The target is a fumarate reductase/succinate dehydrogenase flavoprotein-like C-terminal domain-containing protein from the Patescibacteria group, possibly just one domain of it.

Target sequence: MIRQQLQKLMWEKVGIVRRRRYLKEALKQIKKWEKQKVEDMELRNMLLVSRLIVESALKRKKSLGCHYVL

The starting binder is a 120-residue nanobody: EVQLAESGGGLVEPGGSLRLSCAASGRFPGLLGMGWGRQAPGKQRELVATITKDGSTGYVDSVKGRFTISRDNAKNTVYLQMNSLKPEDTAVYYCNALGFLSPNRLELSWGQGTQVTVSS

This is the structural model for those sequences.
């Protein structure tokens, strides 16, 4: 269930879309799933990797400060 | 399918450095990111670092400031520079890749691992 929902979320909000709003929504939902008891270790790893990817994408847009702040 | 080949593991003294490499081959058209995980004896596999296809990086707290992930897009190779190594960093280090093999198939793929031992 969570695995299928993660696939859909990553495809729709992360894989082909660069909008910050969608990335923030994805991040919230992934964190919500991570708080649940997930006994499937591979799914737990997928959730954590997915969160790091989304956080990195959000941080990169902010850390392009020479392009945004300057 | 994607194949991941790690190299660069070894024995190093505390405070030392190692650089791991992960060569990716095969098809991964929907790649979202690559990274590294590790598994110490008797422990669960934990993630270490991730780099997205556009070059953004992320780290778990235990390695921030000591480990650096980078990528050479021309070689499809990802690197993990590990500095200030501690005995607690001893583990098998696995390269990973997260992405879509097809529109409805998100996959986290792992390599075979390379041993890093930090011992006095």
């Amino acid at each position: 269930m969570i695995r299928q929902q993660l696939q859909k979320l990553m495809w729709e909000k992360v894989g082909i879309v660069r909008r910050r709003r969608y990335l923030k929504e994805a991040l919230k939902q992934i964190k919500k799933w991570e708080k649940q008891k997930v006994e499937d270790m591979e799914l737990r790893n997928m959730l954590l990797v997915s969160r790091l990817i989304v956080e990195s994408a959000l941080k990169r847009k902010k850390s392009l400060g020479c392009h945004y702040v300057l | 399918e994607v194949q991941l080949a790690e190299s660069g593991g070894g024995l190093v003294e505390p405070g030392g450095s190692l650089r791991l490499s992960c060569a990716a081959s095969g098809r991964f058209p929907g790649l979202l990111g690559m990274g590294w995980g590790r598994q110490a004896p008797g422990k669960q596999r934990e993630l270490v670092a991730t780099i997205t296809k556009d070059g953004s990086t992320g780290y778990v707290d235990s390695v921030k400031g000591r480990f650096t992930i980078s990528r050479d897009n021309a070689k499809n190779t990802v690197y993990l520079q590990m500095n200030s190594l501690k005995p607690e960093d001893t583990a098998v280090y696995y390269c990973n890749a997260l992405g879509f093999l097809s529109p409805n198939r998100l996959e986290l793929s792992w390599g075979q691992g390379t041993q890093v031992t930090v011992s006095s």

The site is mostly helical, with hydrophobic target residues such as M10, W11, M46, V49 and I53 alongside charged ones such as E12, R18 and R60. Numbering runs sequentially along each chain, without an antibody scheme. All structures and outcomes here are model predictions, so experiments might show something different. Each design is made from, and compared with, the best so far, called the incumbent.

## Design 1

Q: True or false: L32T in CDR1 with F100L in CDR3 changes binding very little.

A: False; predicted binding deteriorates. Leucine still lies against target M10 and W11 but offers less surface than the phenylalanine ring, while threonine gives up faint contacts with target M10 and G15. Thinner hydrophobic cover may be the cost, though either mutation could be responsible.

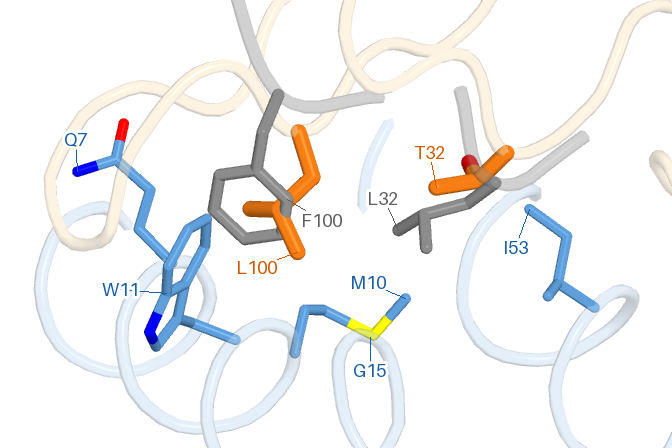
F100L and L32T near target M10, W11 and I53, with old side chains gray, new ones orange and target residues blue. Only one of the repeated predictions is pictured each time, with dashes for its possible hydrogen bonds; the discussion ignores those that don't recur across predictions.

## Design 2

Q: Is the CDR3 variant F100Y, L106V going to bind worse?

A: Yes, far worse in the prediction. Tyrosine adds hydrogen bonds to the backbone of target M10 and W11. However, binder L106 reaches target L6, Q7, M10 and M46, whereas the shorter valine keeps only Q7. That lost packing may outweigh the new bonds.

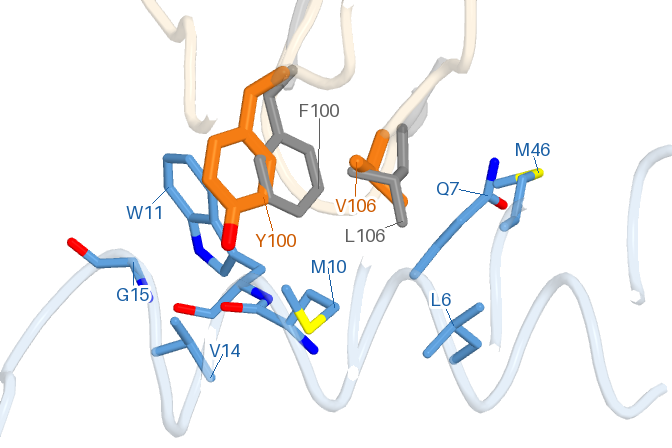
L106V and F100Y near target L6, Q7, M10, W11 and M46.

## Design 3

Q: Could you tell me whether S56A in CDR2, with F100D and P103K in CDR3, improves binding?

A: No, predicted binding declines. Aspartate only grazes target W11 and leaves M10, plausibly because a small charged group suits this greasy patch poorly. Alanine loses a hydrogen bond to target S56 and contact with R60. Lysine, like proline, rests on target W11.

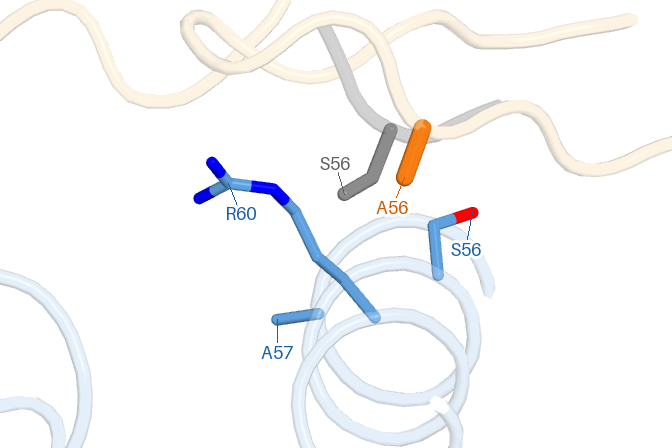
Binder mutation S56A near target S56, A57 and R60.

## Design 4

Q: What do L32M in CDR1 and S56M and Y59F in CDR2 do to complex formation?

A: They are predicted to leave it about unchanged. Binder M32 settles against target M10 and I53, while M56 trades a hydrogen bond and contact with target R60 for contact with K59. Binder F59 makes no lasting contact. Gains and losses may cancel, and the incumbent stays.

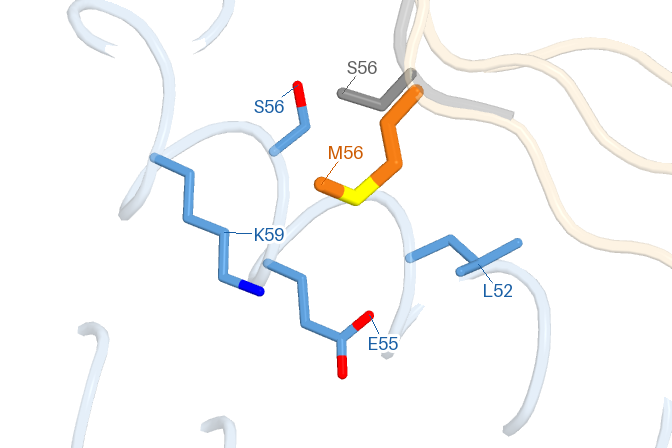
S56M near target S56 and K59, with the old binder laid onto the new pose.

## Design 5

Q: Is binding preserved with T52W in CDR2?

A: No, it is predicted to fall. Tryptophan meets target I53 as threonine does, without gaining a new partner, and nearby binder S56 loses its hydrogen bond to the target backbone. The bulky ring may disturb how the loop sits.

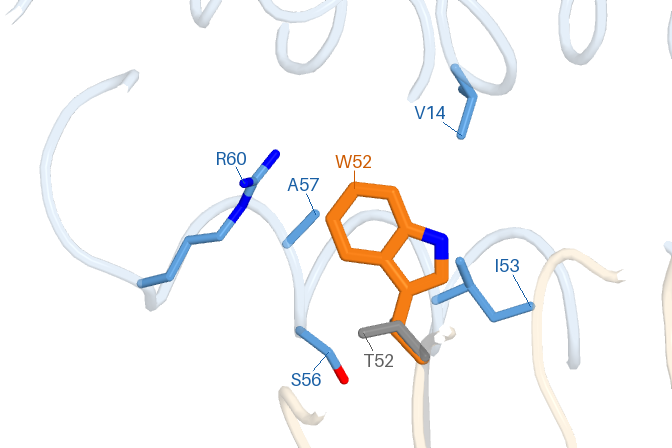
T52W near target I53, S56 and R60.

## Design 6

Q: Rate L32V, G58S and L98A, one in each CDR: helps, hurts or neutral?

A: The set hurts predicted binding. Binder A98 keeps target V49 but no longer reaches S50 or I53. Valine gains target I53, and serine swaps a backbone hydrogen bond for contact with target L52. The nanobody shifts, and its L47 and T50 lose their packing, perhaps because position 98 needs bulk to seat it.

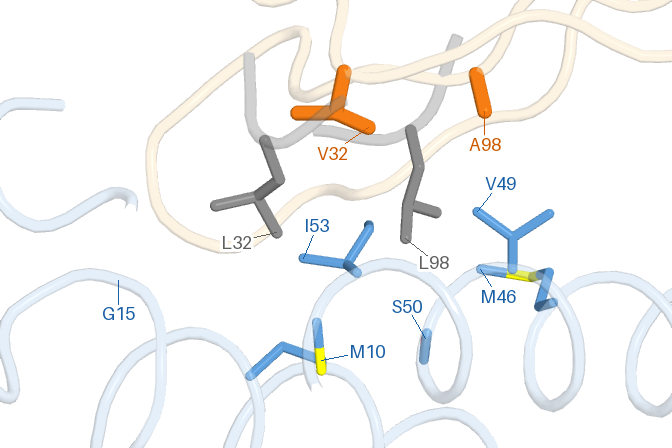
L98A and L32V near target V49, S50 and I53.

## Design 7

Q: True or false: K53D in CDR2 changes binding very little.

A: True, as modelled. Lysine has no stable partner, whereas aspartate forms a salt bridge with target R18 and a hydrogen bond to H67. The cost of stripping water from these groups may offset the gain. The starting design remains the incumbent.

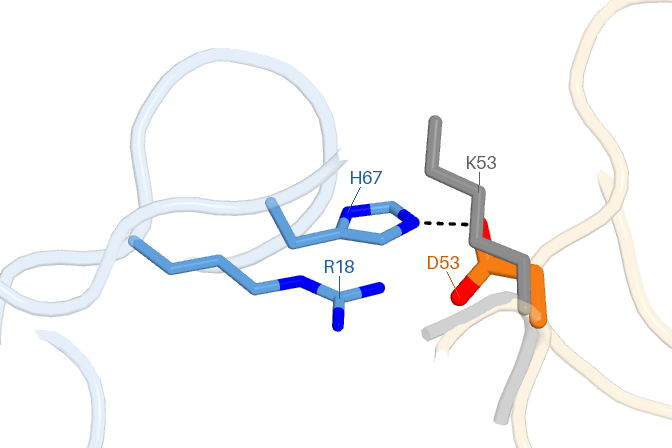
K53D near target R18 and H67.

## Design 8

Q: Is the CDR3 variant L108R going to bind worse?

A: Yes, it is predicted to be far worse. Leucine lies against target N45, M46 and V49, a largely nonpolar surface that probably accommodates a long charged side chain badly. The variant cannot be placed reliably on the target, so its contacts are unknown.

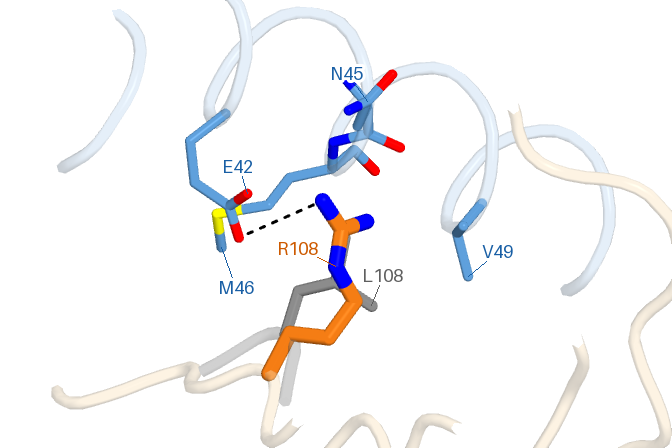
L108R near target E42, N45, M46 and V49.

## Design 9

Q: Compared with the incumbent, does D54A in CDR2 improve binding?

A: Yes, predicted binding improves. Alanine gives up the salt bridge to target R60 but keeps the backbone hydrogen bond. It also nestles against target V69 and L70, bonding backbone to backbone with L70. A small neutral residue seems to let the target's tail approach. D54A is carried forward.

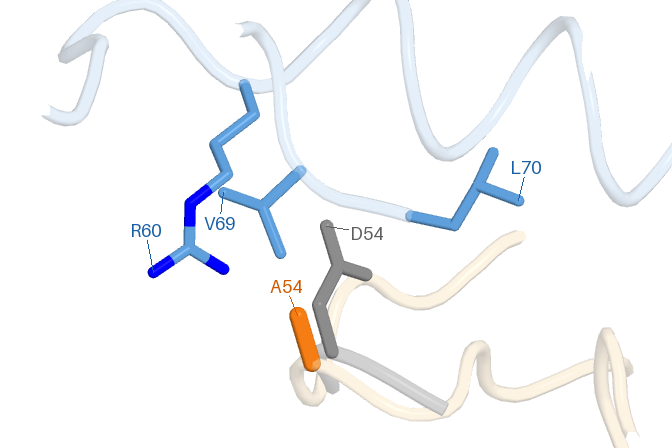
D54A near target R60, V69 and L70.

## Design 10

Q: What effect do S56G in CDR2 and N104Y in CDR3 have on complex formation?

A: It is predicted to be favoured. Tyrosine keeps the backbone hydrogen bond to target Q7, spreads over K8, W11 and E12, and hydrogen-bonds to E12. Glycine loosens contact with target S56, and backbone bonds from binder T57, G58 and L106 disappear. The ring's added surface may outweigh these losses, but neither mutation is tested alone. Both are kept.

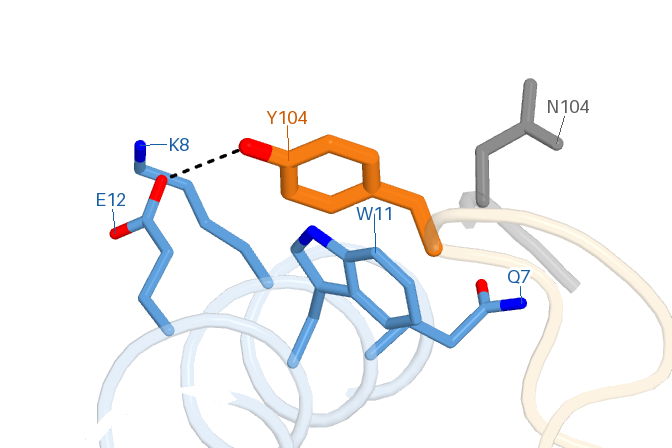
N104Y near target Q7, K8, W11 and E12.

## Design 11

Q: Is binding preserved with G30R in CDR1 and L98F in CDR3?

A: Preserved and improved, in the prediction. Arginine lies against target W11, where glycine offers nothing. Phenylalanine keeps target V49 and I53 and exchanges polar S50 for hydrophobic M46. Either could help, despite some lost packing at binder L108 and W110. Both join the incumbent.

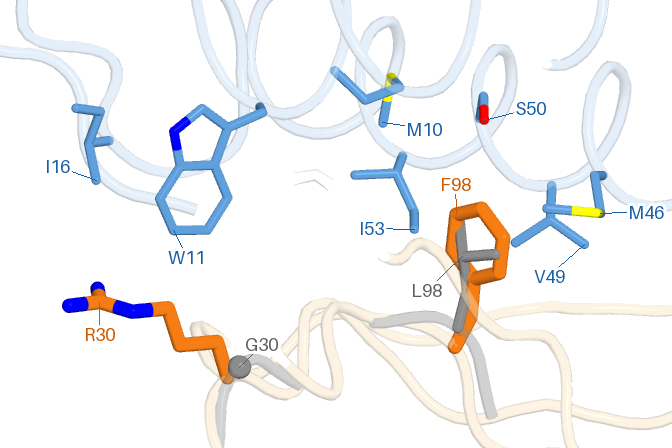
L98F and G30R near target W11, M46, V49 and I53.

## Design 12

Q: Do K53D in CDR2 and E107R in CDR3 help, hurt or come out neutral?

A: Neutral for predicted binding. Aspartate pairs with target R18, and the new arginine hydrogen-bonds to target Q7. Meanwhile binder R30 leaves target W11 and sits near the like-charged R18, which may cancel the benefit. Neither mutation is kept.

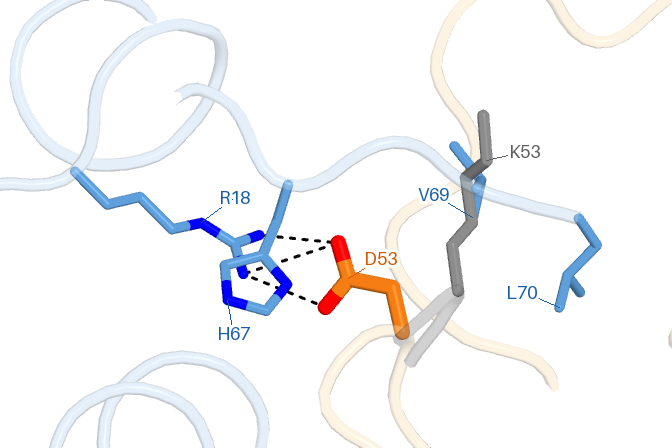
K53D near target R18, H67 and L70.

## Design 13

Q: True or false: K53D alone changes this incumbent's binding very little.

A: True, by prediction. The salt bridge to target R18 forms again, binder R30 again leaves target W11, and binder L32 moves from target L70 to I53. This apparently even trade therefore does not need E107R. The incumbent stays.

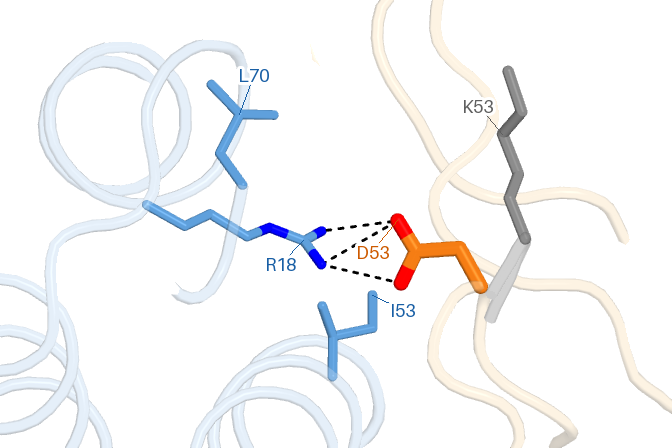
K53D near target R18, I53 and L70.

## Design 14

Q: Will the CDR3 variant F98M, F100S, L108R bind worse?

A: Yes, predicted binding is far worse. The original side chains cover target M10, W11, M46, V49 and I53, and no dependable bound arrangement emerges without them. L108R is already very damaging alone in design 8, so little can be concluded about the other two.

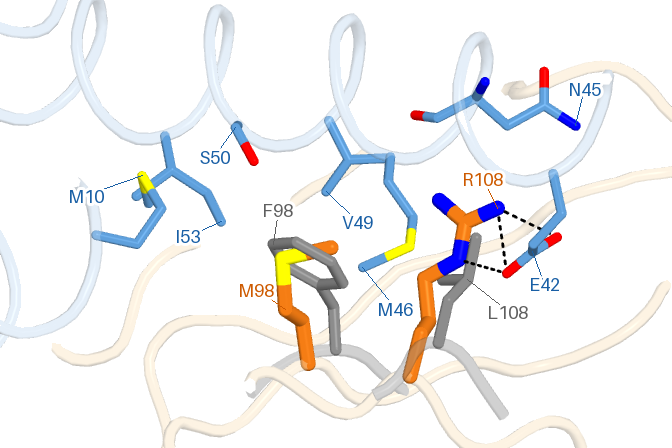
F98M and L108R near target N45, M46, V49 and I53.

## Design 15

Q: Could you say whether L32G in CDR1, with P103L and R105Y in CDR3, improves binding?

A: No, predicted binding declines sharply. Binder position 32 loses target L70, position 103 loses target W11, and tyrosine merely brushes target Q7, as arginine does. The nanobody also shifts. Adding glycine and removing proline may make both loops too flexible.

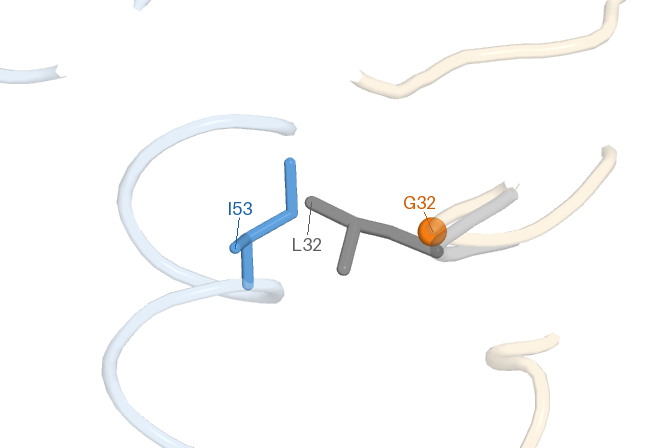
L32G near target I53, with the old binder laid onto the new pose.

## Design 16

Q: How do F100W and Y104M in CDR3 affect complex formation?

A: It is predicted to be disfavoured. Tryptophan retains target M10 and W11 and adds G15. Methionine keeps target K8 and W11 but, lacking tyrosine's ring and hydroxyl, loses both packing and hydrogen bonding with E12. That loss, or an awkward fit of the larger ring, could explain the result.

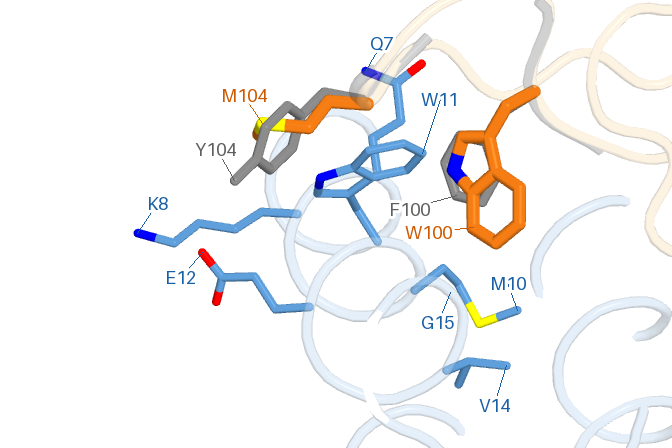
Y104M and F100W near target K8, M10, W11 and E12.

## Design 17

Q: Is binding preserved with T52S and K53D in CDR2 and S102G in CDR3?

A: Yes, it is predicted to be essentially preserved. Binder S52 keeps target I53 and hydrogen-bonds to target S56, suggesting that a small side chain suffices. Aspartate pairs with target R18 as binder R30 leaves W11, and position 102 stays peripheral. The incumbent is unchanged.

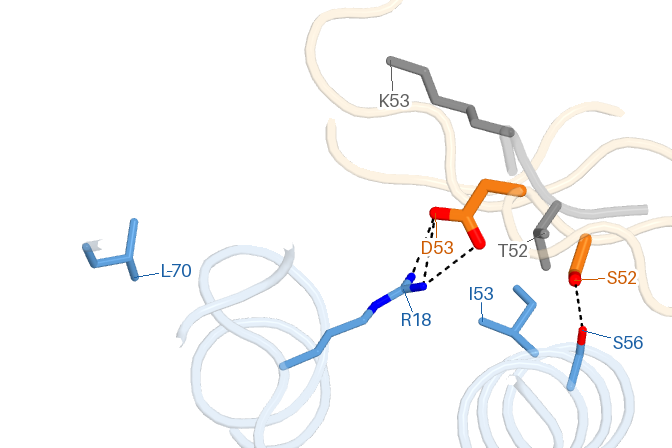
T52S and K53D near target R18, I53 and S56.

## Design 18

Q: Rate P29L and G33A in CDR1 with K53D in CDR2: helps, hurts or neutral?

A: The set helps predicted binding. Leucine, unlike proline, reaches target W11, which binder R30 vacates. Alanine's methyl group firms up a faint contact with target I53, and aspartate pairs with target R18. Since K53D alone is neutral, the gain probably requires one or both CDR1 mutations. All three are kept.

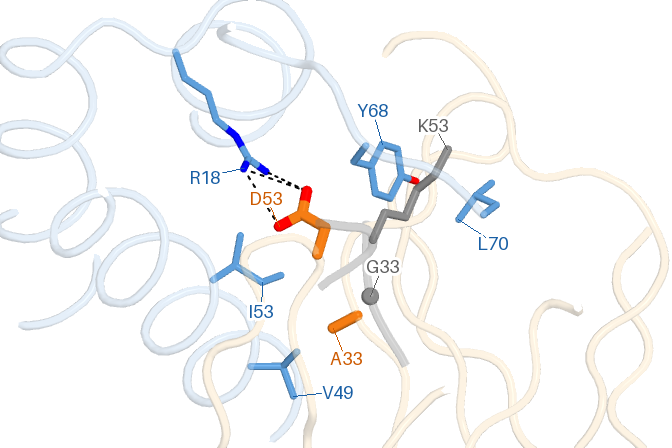
K53D and G33A near target R18, V49 and I53.

## What the target wants

The best design overall is design 18: EVQLAESGGGLVEPGGSLRLSCAASGRFLRLLAMGWGRQAPGKQRELVATITDAGGTGYVDSVKGRFTISRDNAKNTVYLQMNSLKPEDTAVYYCNAFGFLSPYRLELSWGQGTQVTVSS

It carries P29L, G30R, G33A, K53D, D54A, S56G, L98F and N104Y, and is predicted to bind far better than the start, with a confidently modelled interface.

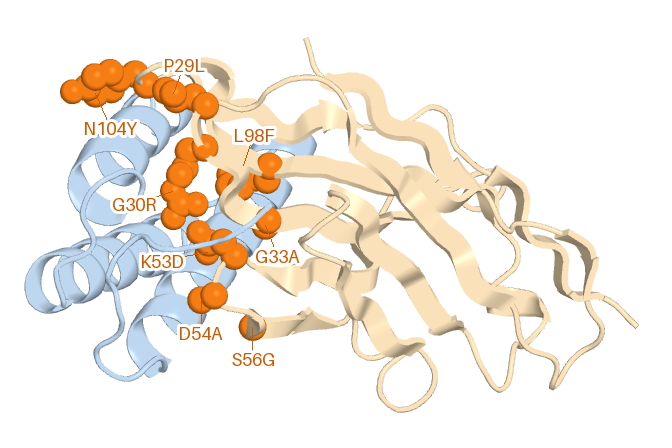
The final complex, with the target pale blue, the binder pale orange and side chains that differ from the start as orange spheres.

The predictions favour broad hydrophobic coverage, led by CDR3. Binder F98 covers target M46, V49 and I53, and binder F100 covers target M10 and W11. Leucines at binder 106 and 108 meet target M46, while binder Y104 combines ring packing with a hydrogen bond to target E12. Around this core, binder L29 and P103 rest on target W11, and binder L32 and A33 on target I53. In CDR2, the predictions favour small residues: threonine or serine at 52 and alanine at 54.

They disfavour arginine at binder 108 and tryptophan at 52. Designs that replace binder F100 or shorten 98 or 106 also fare worse, although those mutations always come with others. Salt bridges appear to count for less than close fit: adding one to target R18 is neutral alone, and D54A improves predicted binding while giving one up.